This document concerns the isocitrate lyase/phosphoenolpyruvate mutase family protein from Bacteroidota, of which the sequence shown may be a single domain.

Target sequence: MKSQYEKAVLFKKLHDDKSTFIIPNPWDIASTKILSYFGFKALATSSAAYSFSQGVADNKLPIDNVLVHLEEIASATDLPVSADLGNGFYDTPEKIFETIKKAAKTGIVGASIEDVNSKLAYPLEFATERVSAAVEASRKLDFPFILTARADNYFIGNPDIKDTIKRLQAYQDAGADVLFAPGIKTLEDIQSILHEIDRPLNVLMGIKESNLNFDDLSNIGVKRISLGASLYRNAMTTFIETVKHINQYGEFDYADKSINANEIYNLFISNSNNS

Starting binder, a 67-residue minibinder: MKTPFEIEQSLSELFHQLAHKAAFDSAEMRDGARQFDALVDNPEGTEDELKAEVVAIIADVLEKRNA

Predicted starting complex, target first:
Amino acid sequence: MKSQYEKAVLFKKLHDDKSTFIIPNPWDIASTKILSYFGFKALATSSAAYSFSQGVADNKLPIDNVLVHLEEIASATDLPVSADLGNGFYDTPEKIFETIKKAAKTGIVGASIEDVNSKLAYPLEFATERVSAAVEASRKLDFPFILTARADNYFIGNPDIKDTIKRLQAYQDAGADVLFAPGIKTLEDIQSILHEIDRPLNVLMGIKESNLNFDDLSNIGVKRISLGASLYRNAMTTFIETVKHINQYGEFDYADKSINANEIYNLFISNSNNS
Amino acid sequence: MKTPFEIEQSLSELFHQLAHKAAFDSAEMRDGARQFDALVDNPEGTEDELKAEVVAIIADVLEKRNA
């Protein structure tokens, strides 16, 4: 198993390199191992996917549950893991500093902090102070730690590209390593953001009504592509459809299309030298 | 019966809705959020009593606006 320091160096290199990479989102140990098997270079947790896997809405689990989850994911892979910390579980910059310190002890090598609480954005200067505190905590660690600042304008229903850019610029100036504005869907809007920032941009894909692919995003200079809860939702769509079919018709022929138990288990041993 | 965490979330939602209605700027949010953190670090009383304390925090911050 790679040390946290070794994972941190790899994660920083991914951001320093010119290449775009996908950072998919597991929600448990099994999905972590499966994603590692398929050759992704880094993983990110998703607060939404984890919360759904626990049977609750997003942002309904206390920090201690999330810290246990982070440790489980980071320990299940040799890949660097970045944590979706939501809004950091507290409002004040002092508490955000402490959140980053606690989360770093789980074995993760990066984290994201969003600028909303209860679907309401913090005032910009206050949100920027929160990012500054997260950056300060990150820089006091004895390994590289990638801090992603999220501007959640579009996720809370306020699709204001000008305010989004203003927030991302402030967070960049506060020292955020990566910038992220989930809910931006068009190549034109992504390019507008890229024109106005100097730091790497993360873009969320796996969203409905988007035709963008990896090459579209890579060609315009997107650094990192995350999938949020979309892998979880895709898997659960099949699960729910199968359950409804059993309930309605009493048929079990879905089993003919299922992978075998040995095929599942073989995905868990992906750390062999055959990559 | 709500857990302590569920009560805290209810209080946080109230705080943020009231701060938004009052159009808190960054200084007001900083002040209010620090008072809110102190409240939830050592909460005492019923949920209704704690909600009254949240309202009192908002009122305190607004009083300073007019000073």

No binding was measured for anything described here; every structure and every effect is a computed prediction.

## Step 1: P43A

Against the target, the P43A variant is predicted to perform better than the starting design. Binder residue 43 sits in a loop and has no steady contact with the target, either as proline or as alanine. The interface therefore doesn't explain the gain. Proline restricts the backbone more than alanine does, so the benefit may come from within the binder, though that is only an inference. P43A is carried forward, and the working design now has A43.

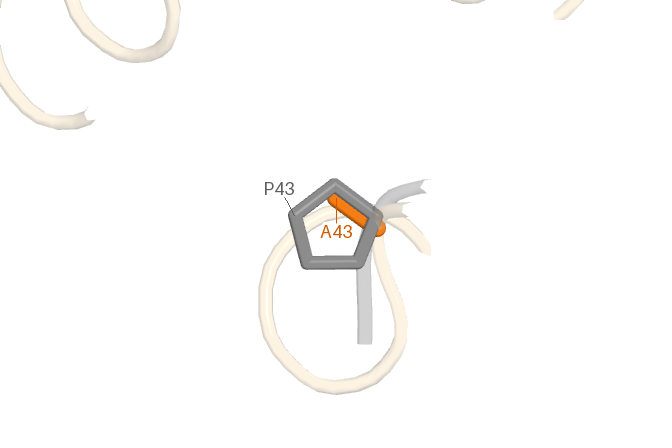
Close-up of P43A, with the old side chain in gray and the new one in orange; the target's residues would be blue, but none is close enough to be drawn. Dashes in these pictures mark polar contacts in a single prediction; some don't hold up in repeat predictions, and the text doesn't count them.

## Step 2: S12T

Were the binder to take on S12T, the expected result would be a loss of binding. S12 lies on the binder's first helix, where it makes only light contact with the target's N117 and S118. Threonine keeps the hydroxyl, adds a methyl group and touches the same two residues just as lightly. The listed contacts look the same before and after, so they don't account for the loss; the extra bulk may be slightly awkward here. The working design keeps S12.

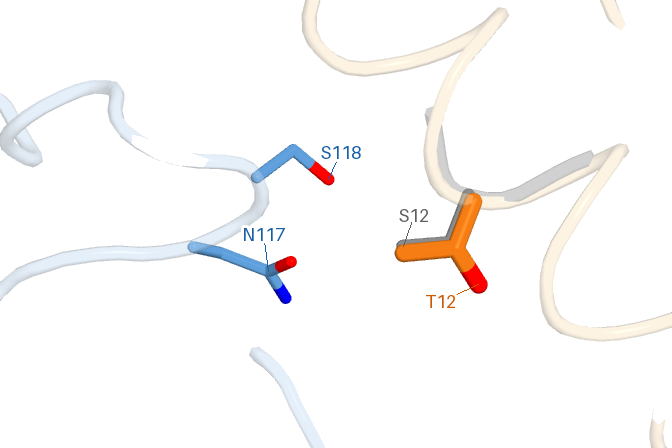
Close-up of S12T, with the target's N117 and S118 drawn.

## Step 3: H20I

Once H20I is made, the interaction with the target is predicted to be undermined. H20, further along the first helix, rests against the target's L120. Isoleucine rests against L120 too, so the contact survives on paper and doesn't explain the drop. What does change is the chemistry: a flat, polar aromatic ring gives way to a branched, purely greasy side chain. That may suit this spot less well, even with a leucine as the neighbour. H20 stays.

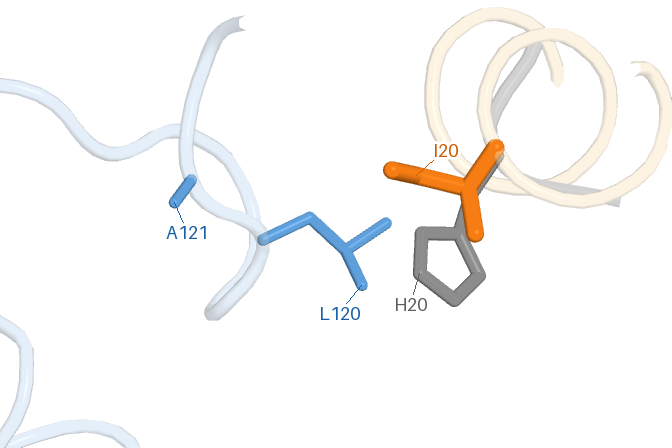
Close-up of H20I, with the target's L120 and A121 drawn.

## Step 4: F24R

For binding to the target, F24R is predicted to be very harmful. F24 is in the loop between the binder's first two helices and only grazes the target's P123. Arginine loses even that. Nearby contacts shift as well: binder H16 moves from the target's Y122 towards D91, and binder S26 trades its hydrogen bond to the backbone of E125 for one to E129. So little direct contact is lost that the size of the effect suggests F24 matters mainly inside the binder, where a charged side chain would be a poor stand-in for a greasy aromatic one. F24 stays.

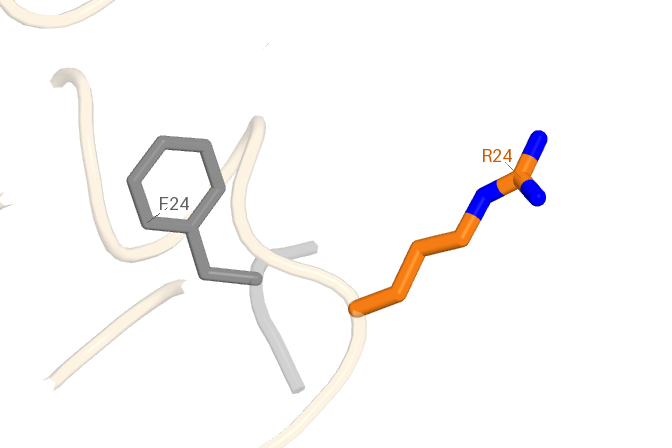
Close-up of F24R; no target residue is close enough to be drawn.

## Step 5: F5H

The sequence containing F5H is predicted to bind the target more tightly. F5 is near the start of the first helix, lying against the target's K60, L61 and P62. Histidine still covers L61 and P62, and its side chain adds a hydrogen bond to the backbone of K60. A plausible reading is that histidine keeps a flat ring on the greasy patch while also satisfying a polar group beside it. F5H is carried forward, so the working design now has H5 and A43.

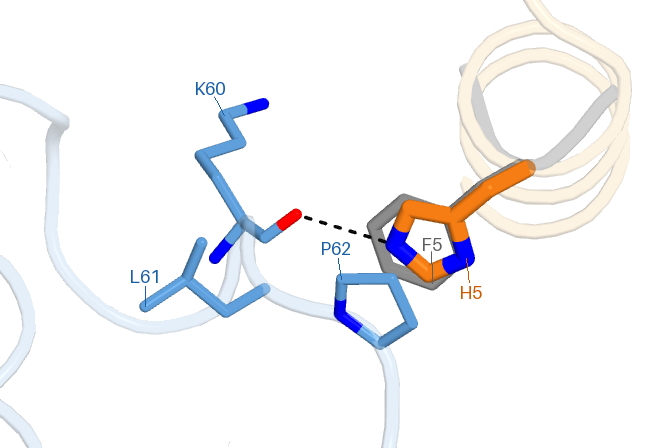
Close-up of F5H, with the target's K60, L61 and P62 drawn.

## Step 6: R30E

For this binder, R30E is expected to hinder binding severely. R30, on the second helix, lies over the target's F126 and forms a salt bridge with the target's E129. Glutamate reverses the charge, and the modelling no longer settles on a reliable placement for the complex, so there are no new contacts to read. The likely reason is simple: a negative side chain now faces a negative target residue, where attraction becomes repulsion. R30 stays.

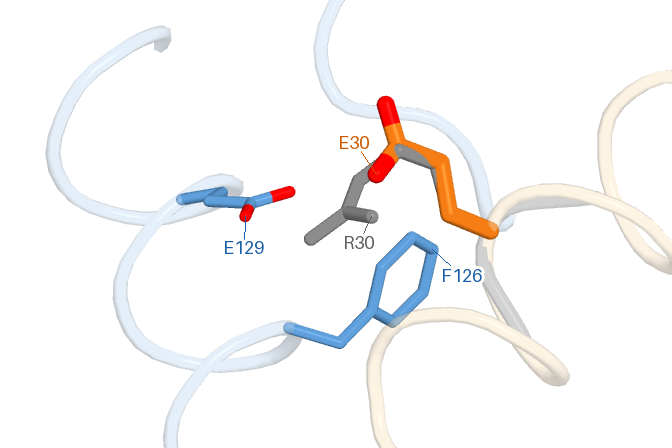
Close-up of R30E, with the variant laid onto the earlier design's pose and the target's F126 and E129 drawn.

## Step 7: H5A

Against the target, the H5A variant is predicted to perform far worse than the working design. H5 covers the target's L61 and P62 and hydrogen-bonds to the backbone of K60. Alanine is too small to do either, and keeps only a faint touch on P62. The neighbouring binder residue Q9 also loses its hydrogen bond to the backbone of the target's N59, while binder E13 gains a salt bridge with K60. That new bridge evidently doesn't make up for the loss of the ring at position 5. H5 stays.

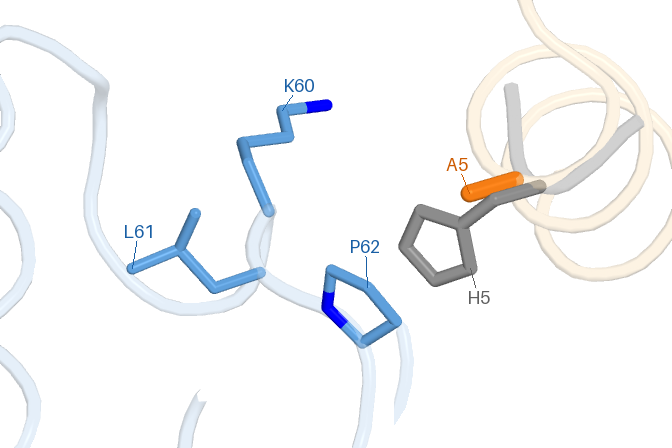
Close-up of H5A, with the target's K60, L61 and P62 drawn.

## Step 8: S12R

Were the binder to take on S12R, the expected result would be roughly no change in binding. S12 touches the target's N117 and S118 only lightly, whereas arginine reaches D91 and forms a salt bridge with it. Binder H16 also moves against D91 but gives up its hydrogen bond to N117. One polar contact is gained and another lost, which may be why the two sides balance. The substitution isn't adopted, and S12 stays.

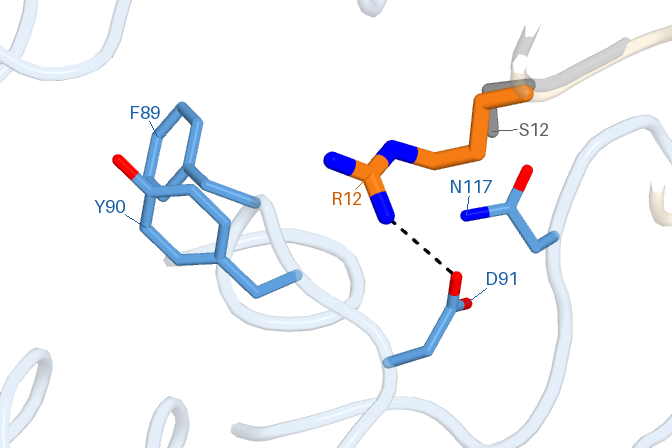
Close-up of S12R, with the target's F89, Y90, D91 and N117 drawn.

## Step 9: D37S

Once D37S is made, the interaction with the target is predicted to be strengthened. D37 is on the second helix, where it hydrogen-bonds to the target's T92 and lies against K95. Serine is shorter and uncharged, and only brushes those two residues. Elsewhere, binder E13 picks up a salt bridge with the target's K60. Fewer direct contacts with a better prediction may seem odd, but in the starting design D37 also sits close to the target's D91, another negative charge. Removing that repulsion is a reasonable explanation. D37S is carried forward, and the working design now has H5, S37 and A43.

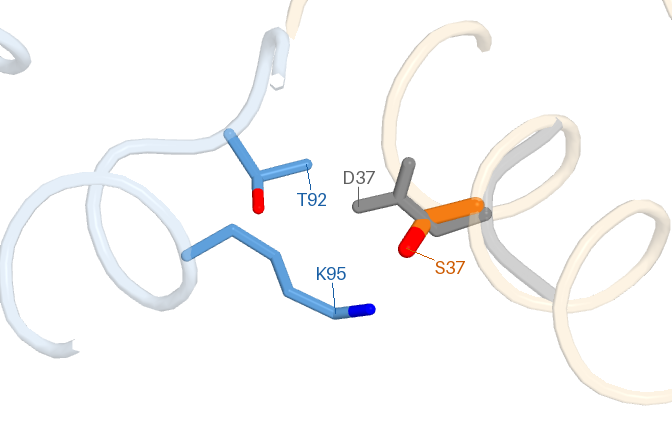
Close-up of D37S, with the target's T92 and K95 drawn.

## Step 10: H5F

For binding to the target, H5F is predicted to be more or less inconsequential. This puts back the original phenylalanine at position 5, now with S37 also present. The hydrogen bond to the backbone of the target's K60 goes, and the ring lies against K60, L61 and P62 instead. Losing a polar contact while gaining greasy coverage may come out even. The result also tempers step 5: histidine's advantage over phenylalanine isn't seen in this later background. H5 stays.

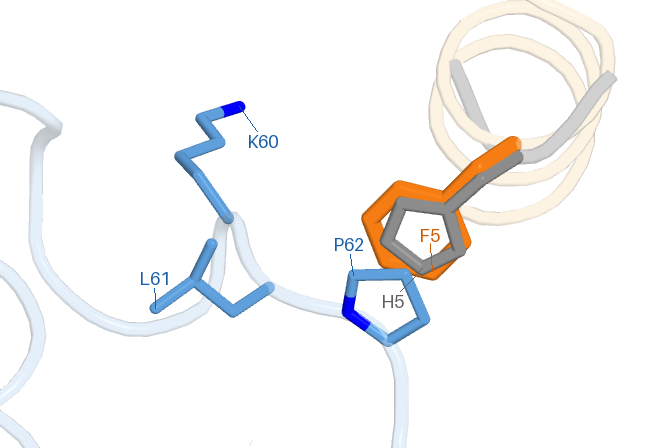
Close-up of H5F, with the target's K60, L61 and P62 drawn.

## Step 11: F24I

The sequence containing F24I is predicted to bind the target far more loosely. Isoleucine is greasy, like the phenylalanine it replaces, and it still grazes the target's P123. The changes appear at a distance, on the first helix: binder H5 comes away from L61, Q9 comes away from K60, and E13 loses its salt bridge with K60. Since neither isoleucine here nor arginine in step 4 is tolerated, the aromatic ring itself may be needed to hold the binder's helices in place. F24 stays.

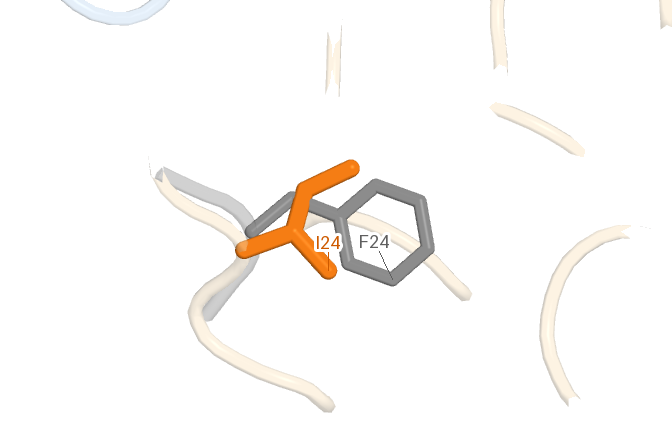
Close-up of F24I; no target residue is close enough to be drawn.

## Step 12: S26Y

For this binder, S26Y is expected to hinder binding badly. S26, at the start of the second helix, nestles against the target's E125 and F126, and its side chain hydrogen-bonds to the backbone of both. Tyrosine touches E125, F126 and E129 and hydrogen-bonds to E129, but both backbone hydrogen bonds disappear, as does the salt bridge between binder E13 and the target's K60. More surface is touched, yet the prediction falls, probably because a bulky ring can't fit where a small hydroxyl did. S26 stays.

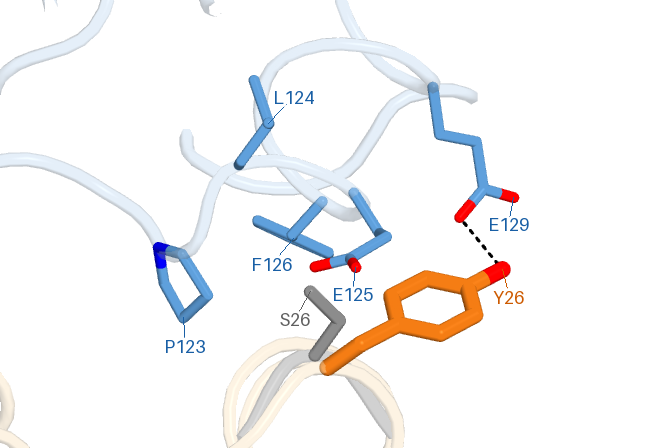
Close-up of S26Y, with the target's P123, L124, E125, F126 and E129 drawn.

## Step 13: A33S

Against the target, the A33S variant is predicted to perform about on par with the working design. A33 is on the second helix, lightly touching the target's D91, T92 and F126. Serine is only slightly larger and touches the same three residues just as lightly. The salt bridge between binder E13 and the target's K60 is absent from this model, without any evident cost. A small side chain with or without a hydroxyl seems to serve equally well. The working design keeps A33.

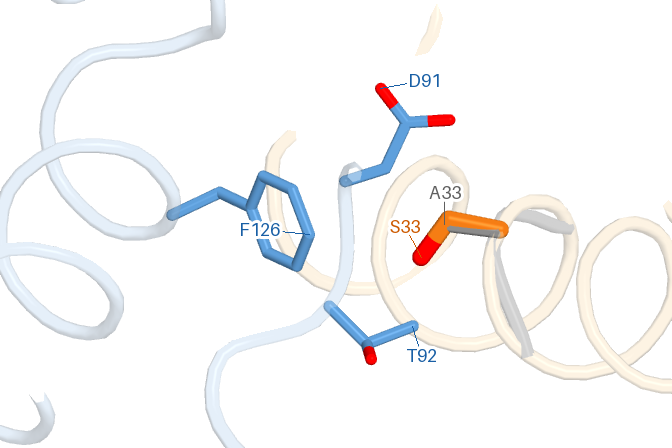
Close-up of A33S, with the target's D91, T92 and F126 drawn.

## Step 14: M29W

Were the binder to take on M29W, the expected result would be a loss of binding. M29, on the second helix, lies against the target's P123 and F126. Tryptophan covers both and reaches Y122 as well. Around it, binder H16 moves against D91, S26 loses its hydrogen bond to the backbone of E125, and E13 loses its salt bridge with K60. The larger ring may gain its extra contact by disturbing its neighbours, whereas methionine is slimmer and more flexible. M29 stays.

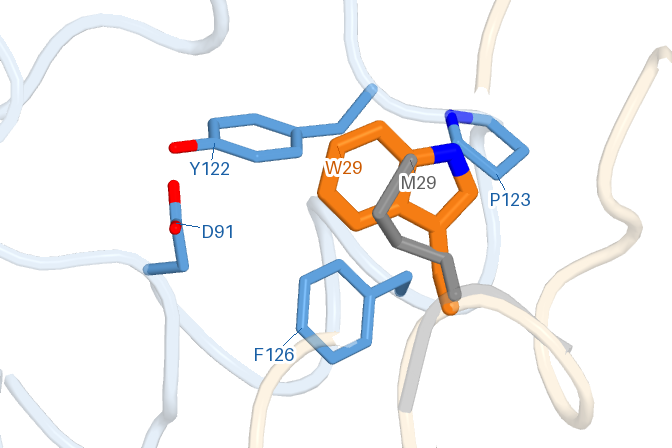
Close-up of M29W, with the target's D91, Y122, P123 and F126 drawn.

## Step 15: S37Q

Once S37Q is made, the interaction with the target is predicted to be preserved much as in the working design. S37 only brushes the target's T92 and K95. Glutamine is longer and lies fully against K95, but binder D41 loses its salt bridge with that same lysine. The new contact and the lost one may offset each other. Like serine, glutamine is uncharged, so it doesn't bring back the negative charge that D37 placed near the target's D91. S37 stays.

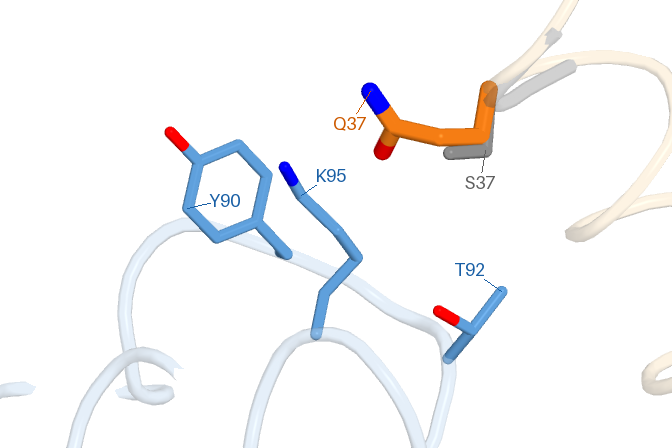
Close-up of S37Q, with the target's Y90, T92 and K95 drawn.

## Step 16: R30F

For binding to the target, R30F is predicted to be very harmful. R30 lies over the target's F126 and pairs with E129. Phenylalanine could in principle suit an aromatic neighbour, but it has no charge to offer E129, and the modelling again fails to place the complex reliably. Taken with R30E, this suggests that a positive charge is what position 30 needs, and that greasy surface alone is no substitute. R30 stays.

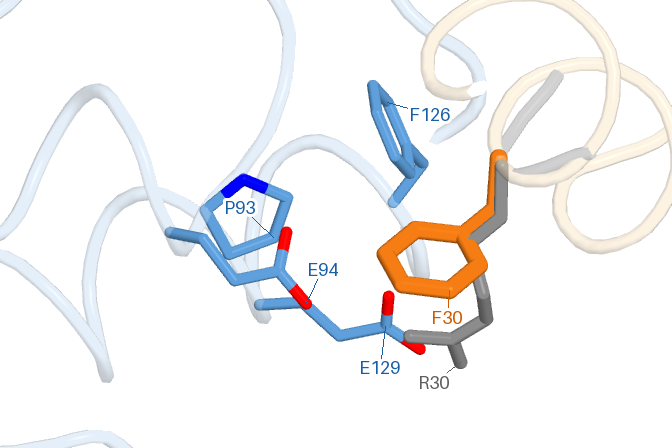
Close-up of R30F, with the variant laid onto the earlier design's pose and the target's P93, E94, F126 and E129 drawn.

## Step 17: E13L

The sequence containing E13L is predicted to bind the target with nearly unchanged tightness. E13, on the first helix, forms a salt bridge with the target's K60. Leucine can't, and makes only slight contact with S118. The bridge therefore seems to add little, perhaps because it is exposed to water, which weakens such pairs. This fits step 13, where the bridge also vanishes at no clear cost. E13 stays.

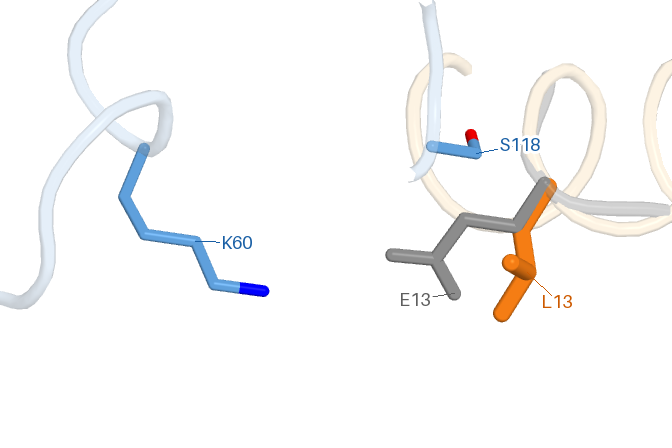
Close-up of E13L, with the target's K60 and S118 drawn.

## The final design

The best design overall is the working design from step 9, which carries F5H, D37S and P43A. It is predicted to bind far better than the starting design, through a confidently modelled interface.

Final sequence: MKTPHEIEQSLSELFHQLAHKAAFDSAEMRDGARQFSALVDNAEGTEDELKAEVVAIIADVLEKRNA

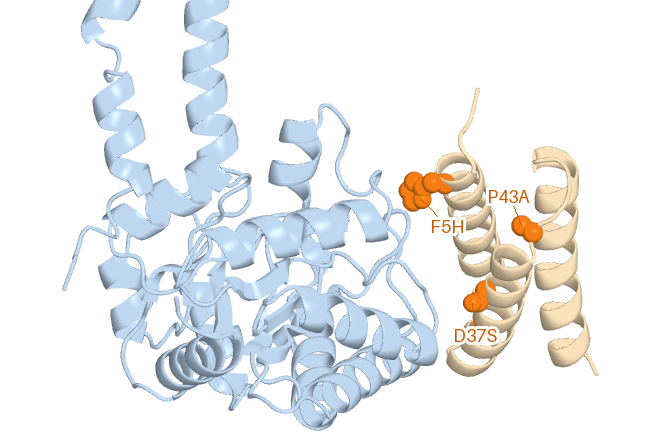
The whole final complex, with the target in pale blue, the binder in pale orange and the side chains that differ from the start shown as orange spheres.

## What this target wants from a binder

The predictions favor two helices, each with its own job. On the first, position 5 needs a flat aromatic ring over the target's K60, L61 and P62. Histidine and phenylalanine both serve, with the preference between them unsettled, while alanine is far too small. Position 20, against L120, favors histidine over isoleucine. Position 12 accepts serine or arginine but not threonine, and position 13 is permissive.

On the second helix, position 30 is the most clearly defined: arginine pairs with the target's E129, and neither a negative nor a greasy residue replaces it. Position 26 wants a small side chain that can hydrogen-bond to the backbone of E125 and F126. Position 29 favors slim, flexible methionine over tryptophan. Position 37 does better without a negative charge near the target's D91, and serine and glutamine are about equal there.

Q9, H16, R34 and D41 also make polar contacts in the final model, but no substitution tests them directly, so their importance remains open.

Two lessons reach beyond direct contact. F24 hardly meets the target, yet both replacements are predicted to be very costly, so residues that may support the binder's own shape deserve protection. And more contact isn't always better: S26Y and M29W both touch more of the target and are both predicted to bind less well. The things to avoid are bulk in snug places, negative charge facing D91 or E129, and the loss of the aromatic rings at positions 5 and 24.